Designing a minibinder against a bacterial DUF3870 domain-containing protein

The target was a DUF3870 domain-containing protein from bacteria, with this sequence: MDKTNILLFSGYARLPSGTVSSEVYTVMALVVLVDIETDTIVEVDSTLSTRLAERFVSRLIVGQKLEPDIGKLVGKINHAYQGSANKAIITALRIIADKYQSYKLKR

The binder started from this sequence: SSPEEAEELMDLYDRFGKDDIAVLLVLTKQAALIGDVDLMRFFLKKLAEVSKRLGFSKEQIINGLKFVDSPEIKKALEEYKKLN

Predicted complex (target, then binder):
């Protein structure tokens, strides 16, 4: 893998922790490696609570092009992943897309 | 753990992880999964420092890692609870 073409972009979102305090949230992290020549996500990792959920969500995202409008990818996640972390994944992914777009505009 | 895997995680830390909570959470998880407890503790220490600077509570960080299936993470998080 050519490391000069692969950059890392990250996002996170907060999940309710399930405690009696409504102000305590869990941080869910999402990290992608992007091939900046093709705008393609080549690797995904996260801190989702189960390996099954992490692998399933990663498969939905790997291979996708990180376009300025990620509506198709968001739609894919909303359709395929009905887990409790659905909105957190989408929030983190929007942060990643914003960071990537900012990176590309400064090039 | 293999030296190559540990070296790869340190490269990601050096390039991307010094001020990034999400990267540090993932690196802590990955170091635990490859069984490199010293590296895991290094990343957790950095995570604690950055999270404090950025205003994340200990509870937020602990909750973000407590679901990682690793006895080593669970032990390190108990120690982290006791730090100032």
């Amino acid at each position: 893998m050519d490391k000069t073409n692969i950059l890392l972009f990250s996002g996170y979102a907060r999940l309710p922790s399930g405690t009696v305090s409504s102000e305590v949230y869990t941080v869910m992290a999402l990290v992608v490696l992007v091939d900046i020549e093709t705008d393609t996500i080549v690797e995904v990792d996260s801190t989702l609570s189960t390996r099954l959920a992490e692998r399933f969500v990663s498969r939905l995202i790997v291979g996708q092009k990180l376009e300025p409008d990620i509506g198709k990818l968001v739609g894919k996640i909303n359709h395929a992943y009905q887990g409790s972390a659905n909105k957190a994944i989408i929030t983190a992914l929007r942060i990643i897309a914003d960071k990537y777009q900012s990176y590309k505009l400064k090039r | 753990s293999s030296p190559e895997e540990a070296e790869e995680l340190m490269d990601l830390y050096d390039r991307f992880g010094k001020d990034d909570i999400a990267v540090l959470l993932v690196l802590t998880k990955q170091a635990a999964l490859i069984g490199d407890v010293d590296l895991m503790r290094f990343f957790l220490k950095k995570l604690a420092e950055v999270s404090k600077r950025l205003g994340f509570s200990k509870e937020q960080i602990i909750n973000g890692l407590k679901f990682v299936d690793s006895p080593e993470i669970k032990k390190a998080l108990e120690e982290y609870k006791k730090l100032n």

Every structure and every effect on binding described here was inferred by computation, and none was measured.

1. The first design changed the binder by D11→I + L25→K + L33→I, and it came out far behind in the prediction. Binder L25 had rested against target V27 and A29, while L33 only grazed target R51 and D11 had no lasting partner. Afterwards the binder could not be placed reliably on the target. Burying a charge in a nonpolar patch was a plausible cause, though the lysine was not tested alone.

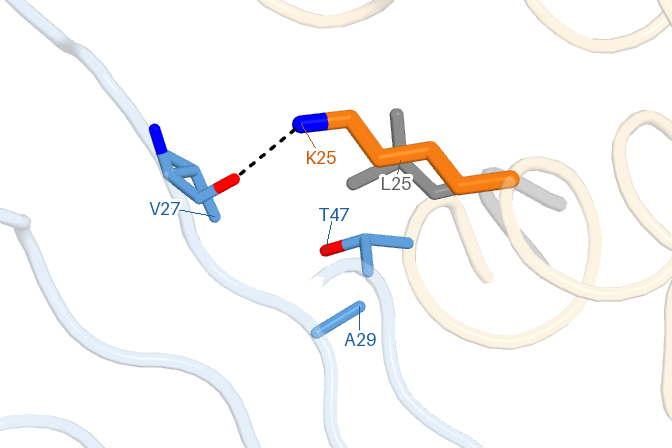
Binder L25→K near target V27, A29 and T47, with the old side chain in gray, the new one in orange and target residues in blue. Here and below, any dashes link polar atoms that lie close in one sampled model; some don't hold up in repeat predictions, and the text doesn't count them.

2. F16→L + K29→R was predicted to be strongly deleterious. Binder F16 had lain against target L7 and L8, and leucine reached only L8. Binder K29 had formed a salt bridge with target D45 and a hydrogen bond to the S46 backbone. Arginine traded these for contacts with target T47 and the L48 backbone, bringing its charge near the likewise positive R51. Either change could have been responsible.

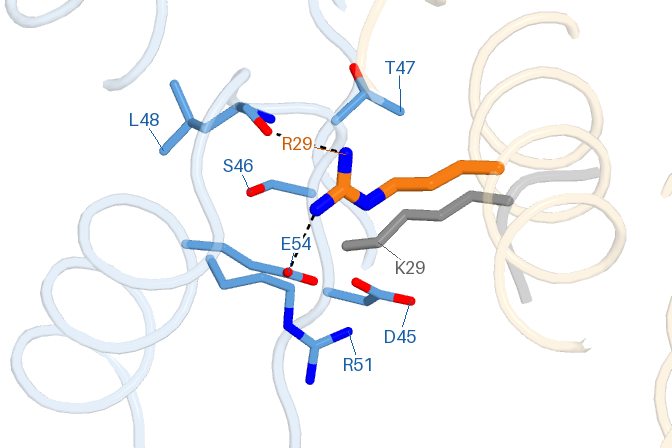
Binder K29→R among target D45, S46, T47, L48, R51 and E54.

3. I21→L, in the binder's second helix, came out ahead in the prediction. Isoleucine had only brushed target V27, whereas leucine settled against target Y12, as did the neighboring binder A22. Binder F67 loosened from target S49. Moving the side chain's branch outward probably gave a better fit to the tyrosine ring. This design became the parent, the one on which further changes were made.

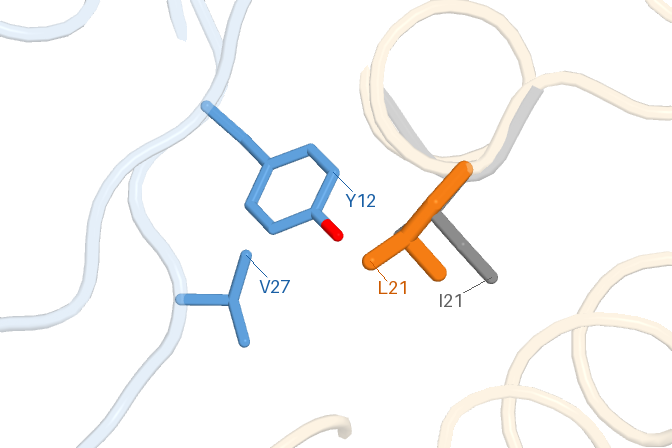
Binder I21→L beside target Y12 and V27.

4. L54→P + I61→T was expected to hurt. Binder L54 and I61 had made only glancing contact with target Y12 and V27, respectively. Proline lost that contact and threonine kept it, but binder Q60 and G64 lost their backbone hydrogen bonds to target T26. Proline disrupts helices and threonine is more polar than isoleucine, so either may have unsettled the binder's own fold.

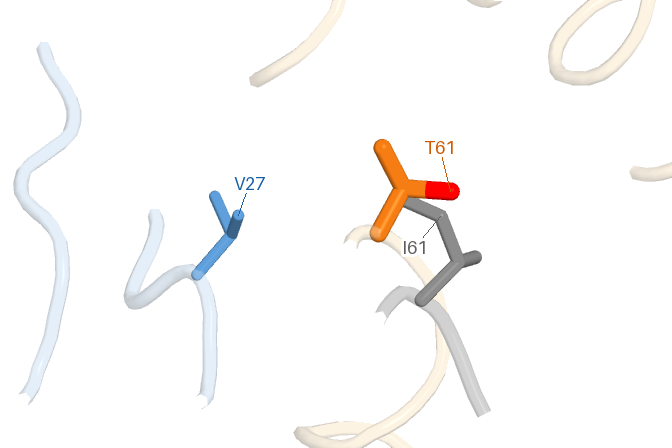
Binder I61→T beside target V27.

5. F16→Y was predicted to be neutral. The binder's ring stayed against target L8, giving up L7 while gaining a hydrogen bond to the L8 backbone, and binder F67 returned to target S49. The site seemed to accept an added hydroxyl without profiting from it, and the parent kept phenylalanine.

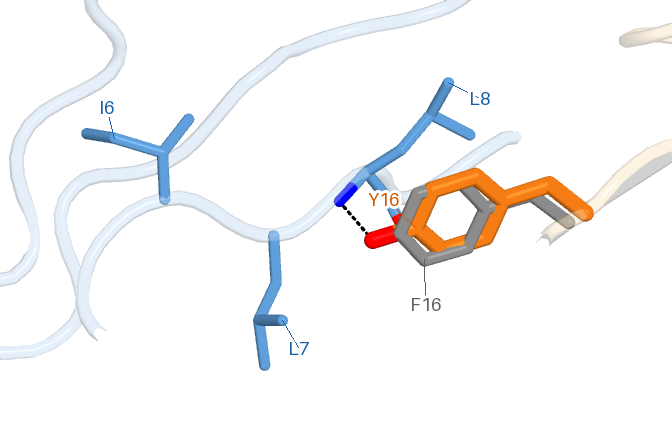
Binder F16→Y alongside target I6, L7 and L8.

6. With F67→E, the design fell behind in the prediction. Phenylalanine, in a binder loop, had skimmed target L48 and S49, and glutamate sat more closely against S49. Those contacts did not explain the setback, although a negative charge may have been unwelcome near target E54.

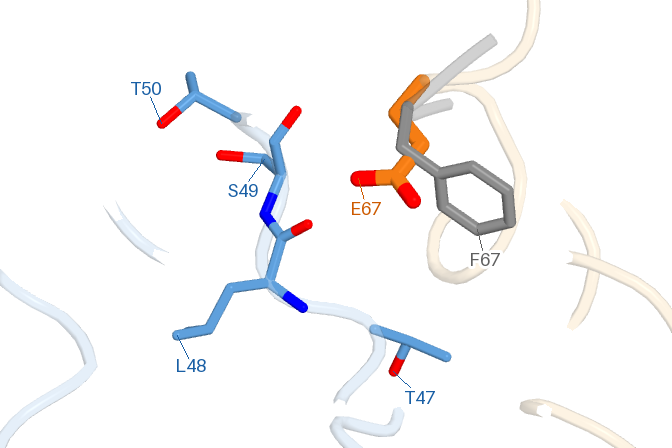
Binder F67→E near target T47, L48, S49 and T50.

7. F16→I was expected to hurt badly. Isoleucine held on to target L8 but lost L7, and new contacts from binder L12 to target L8 and binder K29 to target E54 did not compensate. Tyrosine had also lost L7, at no predicted cost, so the likelier requirement here was a broad aromatic ring.

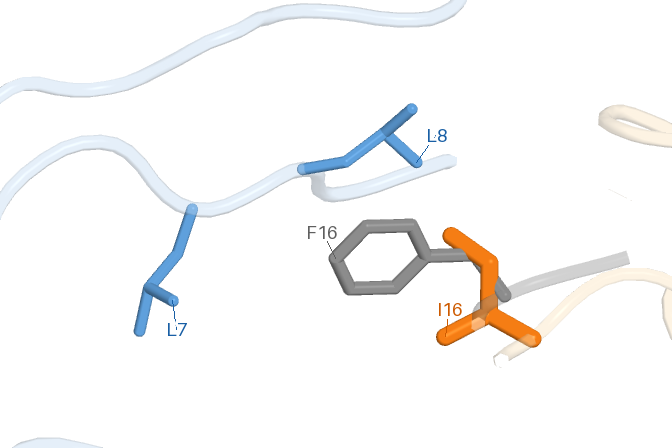
Binder F16→I alongside target L7 and L8.

8. L25→V came out level with the parent in the prediction. The smaller side chain kept target A29 and exchanged V27 for T47. Around it, the binder's backbone hydrogen bonding shifted from target T26 to V27, while binder K29 reached target E54 and binder L33 met target R51. The patch apparently tolerated another nonpolar shape, but the change was not kept.

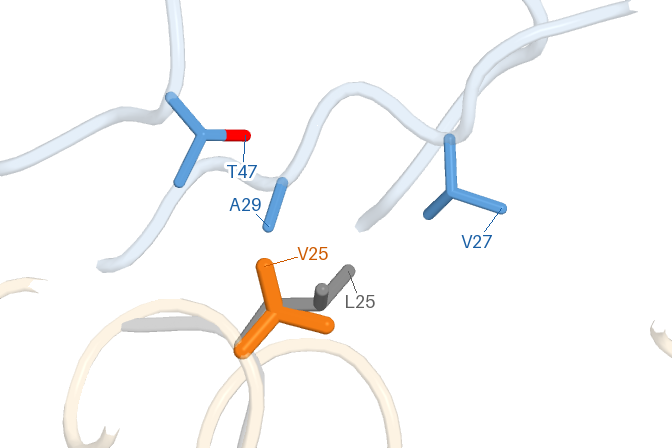
Binder L25→V facing target V27, A29 and T47.

9. V26→Y was predicted to be highly deleterious. Tyrosine lay against target V31 and D45, just as valine had. Binder D20 gained a salt bridge with target K99, and binder G64 lost its backbone hydrogen bond to target T26. These shifts hardly accounted for so large an effect, but the ring may have been too bulky for the middle of the interface.

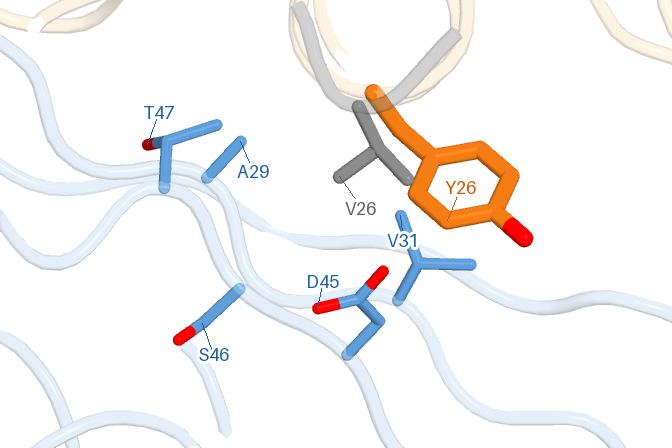
Binder V26→Y facing target A29, V31, D45, S46 and T47.

10. L25→M + K29→Y landed far behind in the prediction. Methionine preserved leucine's contacts with target V27 and A29 and added T47. Tyrosine, however, gave up lysine's bonds to target D45 and S46 and merely grazed R51. That made the lost lysine the stronger suspect, though the pair did not isolate it.

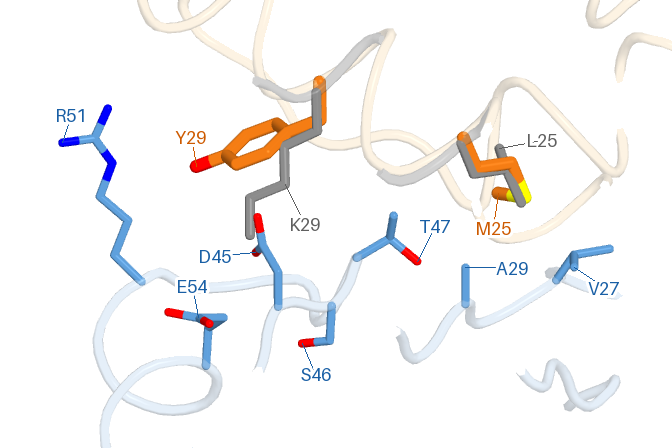
Binder L25→M + K29→Y near target V27, A29, D45, S46, T47 and R51.

11. E5→K + F67→H was predicted to be beneficial. Binder position 5 had no lasting target contact before or after. Where phenylalanine had only skimmed the surface, histidine nestled along the target loop from T47 to T50 and hydrogen bonded to the L48 backbone and to E54. Its small ring, able to donate and accept hydrogen bonds, seemed suited to this polar site, though it was not tested alone. Binder K29 also gained a salt bridge with target E54 and binder R15 bonded to the target I6 backbone, while the backbone bonds to target T26 disappeared. Both changes passed into the new parent.

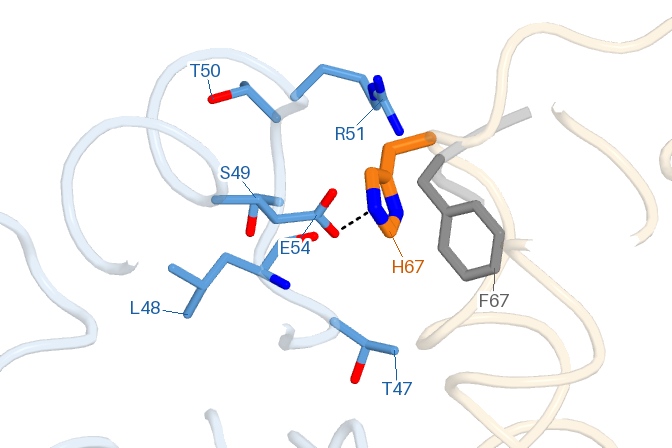
Binder F67→H beside target T47, L48, S49, T50, R51 and E54.

12. F16→Y, tried on this parent, was expected to make no real difference. Tyrosine again exchanged contact with target L7 for a hydrogen bond to the L8 backbone. This time binder R15 lost its bonds to target K3 and I6, and binder V26 slipped off target S46. Gains and losses may have balanced, and phenylalanine stayed.

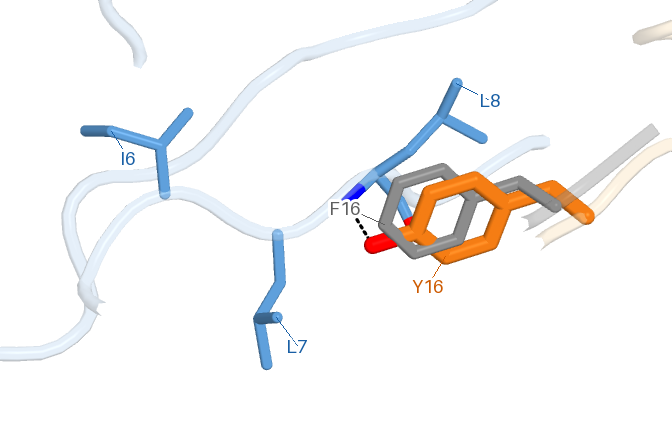
Binder F16→Y next to target I6, L7 and L8.

13. Q60→S, in the binder's fourth helix, finished about even in the prediction. Glutamine had loosely approached target R14, Y25, T26 and V27. Serine sat against Y25 and made a backbone-to-backbone hydrogen bond with V27, and binder F56, I61 and N63 gained contacts on the same strand. Binder R15 let go of target K3. The closer fit brought no clear predicted gain, so the parent was unchanged.

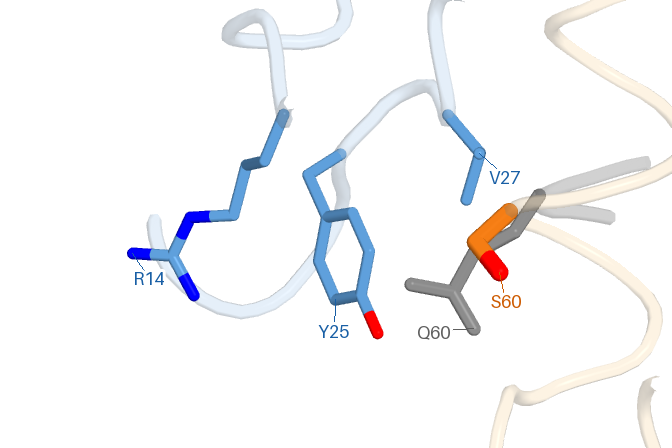
Binder Q60→S near target R14, Y25 and V27.

14. K29→L was predicted to be severely deleterious. Lysine had formed salt bridges with target D45 and E54 and bonded to the S46 backbone, whereas leucine simply leaned on T47. Binder H67 also lost target T47 and its hydrogen bond to E54. Together with the arginine and tyrosine designs, this single change suggested that the site needed a positive charge placed just where lysine put it.

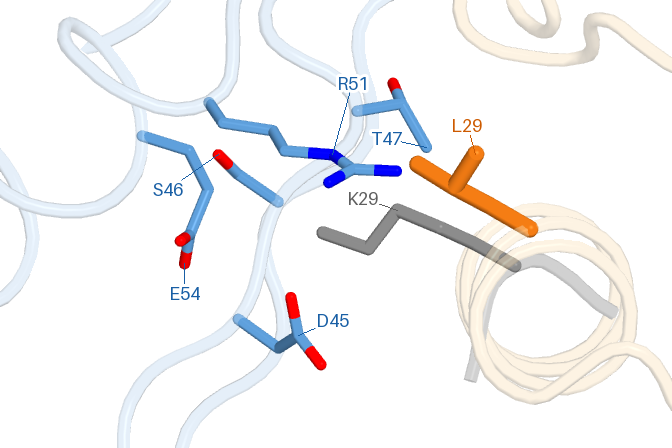
Binder K29→L among target D45, S46, T47, R51 and E54.

15. R15→Y put the design far behind in the prediction. From the binder's first helix, arginine had hydrogen bonded to the backbone of target K3 and I6. Tyrosine found no lasting partner, and binder H67 lost contact with target T50. A long, flexible donor could presumably reach backbone carbonyls that a rigid ring could not.

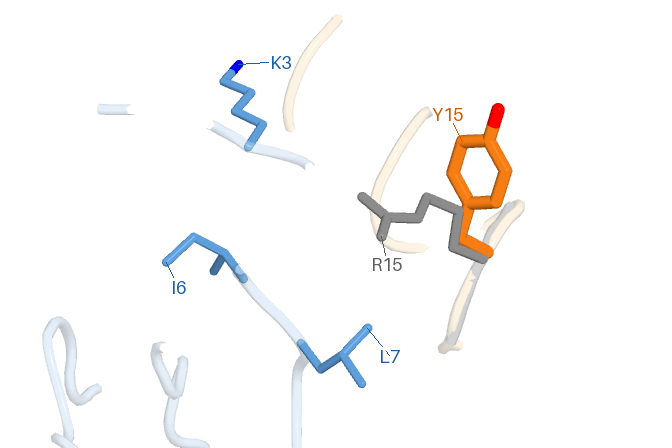
Binder R15→Y near target K3, I6 and L7.

16. V26→K + F56→L + E59→M was expected to hurt greatly. Binder V26 had fitted against target V31, D45 and S46, binder F56 had covered target Y12 and V27, and binder E59 had scarcely reached target V24. The new design had no dependable modelled arrangement on the target. Lysine may have crowded the valine site, as tyrosine perhaps had, but the other changes could have contributed.

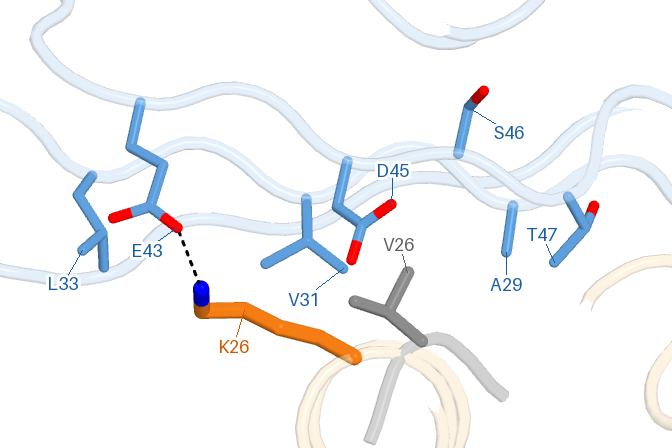
Binder V26→K facing target A29, V31, L33, E43, D45, S46 and T47.

17. A22→L + G64→N was predicted to be very deleterious. Leucine kept alanine's contacts with target Y12 and A29 and added S10 and G11, while asparagine pressed on target V27, which glycine had only brushed. Yet binder L21 lost target Y12, and binder L25 lost target V27 and A29. One or both larger side chains probably propped the surfaces apart.

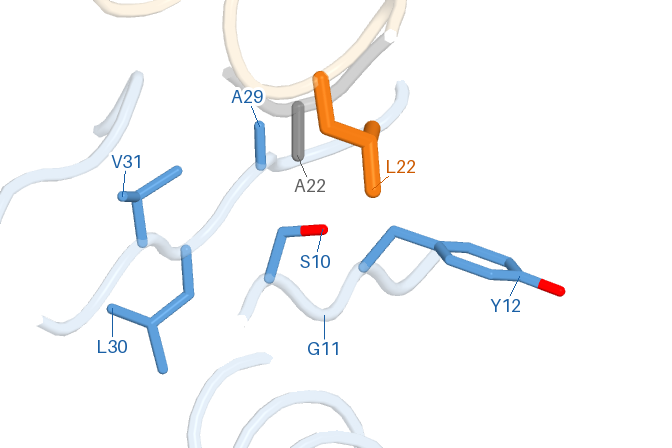
Binder A22→L facing target S10, G11, Y12, A29, L30 and V31.

18. V23→T + Q60→S + V68→I was expected to help. Threonine retained valine's contact with target L8, and isoleucine just reached target R51 from a previously unengaged position. Serine again met target Y25 and V27, with binder F56, I61 and N63 joining in, while binder H67 lost target T47. Serine alone had made those same gains and been predicted neutral, so the contacts did not settle why the combination did better. All three changes were carried forward.

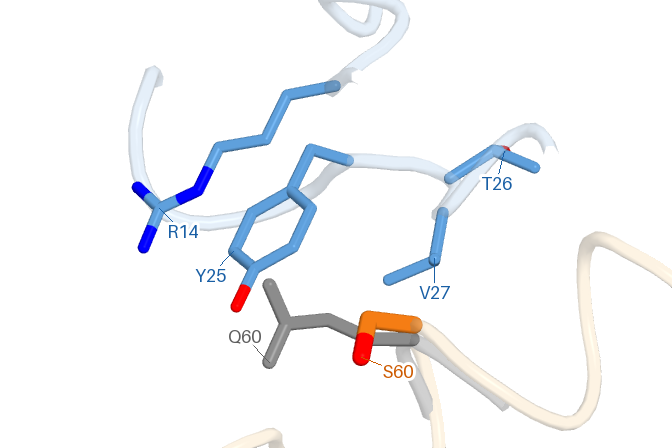
Binder Q60→S alongside target R14, Y25, T26 and V27.

19. S60→Q + H67→I came out behind in the prediction. Glutamine sat only loosely on the target strand, and binder I61 and N63 lost their links to target V27 and Y25, although binder G64 regained its bond to target T26. Isoleucine touched only target S49 and made none of histidine's hydrogen bonds. Since glutamine and serine had earlier been predicted about equal, losing histidine was the likelier cause. Neither change was kept.

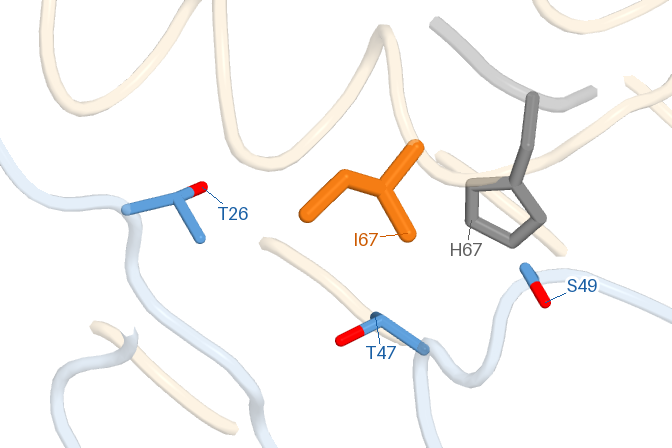
Binder H67→I near target T26, T47 and S49, with the old binder laid onto the new pose.

The best design overall was design 18, which carried E5→K + I21→L + V23→T + Q60→S + F67→H + V68→I. It came out far ahead of the starting binder in the prediction, with a confidently modelled interface.

Its sequence was: SSPEKAEELMDLYDRFGKDDLATLLVLTKQAALIGDVDLMRFFLKKLAEVSKRLGFSKESIINGLKHIDSPEIKKALEEYKKLN

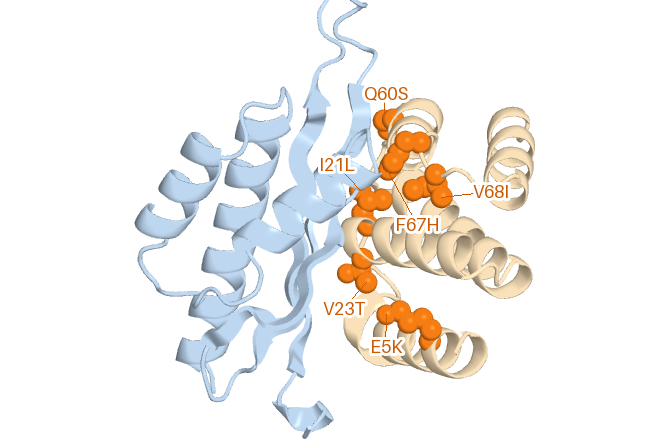
The whole final complex, with the target in pale blue, the binder in pale orange and side chains that differ from the start as orange spheres.

What did this target want from a binder? Along the binder's second helix, the predictions favored a close, mostly nonpolar fit: leucine at 21 against target Y12, leucine or valine at 25 against target A29, a compact valine at 26 against target V31 and, less certainly, a small alanine at 22. They strongly favored lysine at 29, paired with target D45 and E54. Binder D20 and Q30 supplied hydrogen bonds to target S10 and D45, but were never varied.

Around that center, the predictions favored arginine at binder position 15 for the target backbone near I6, and phenylalanine or tyrosine at 16 for target L8. Histidine at 67 appeared to suit the target's L48 to T50 loop and E54, though that evidence came from combined changes. Binder F56, S60, I61 and N63 lined the target strand from Y25 to V27, with glutamine also acceptable at 60.

The predictions disfavored giving up binder K29, R15 or the ring at 16, adding bulk at 26, and placing glutamate at 67. More tentatively, they argued against a charge at 25, larger residues at 22 or 64, and proline in the third helix.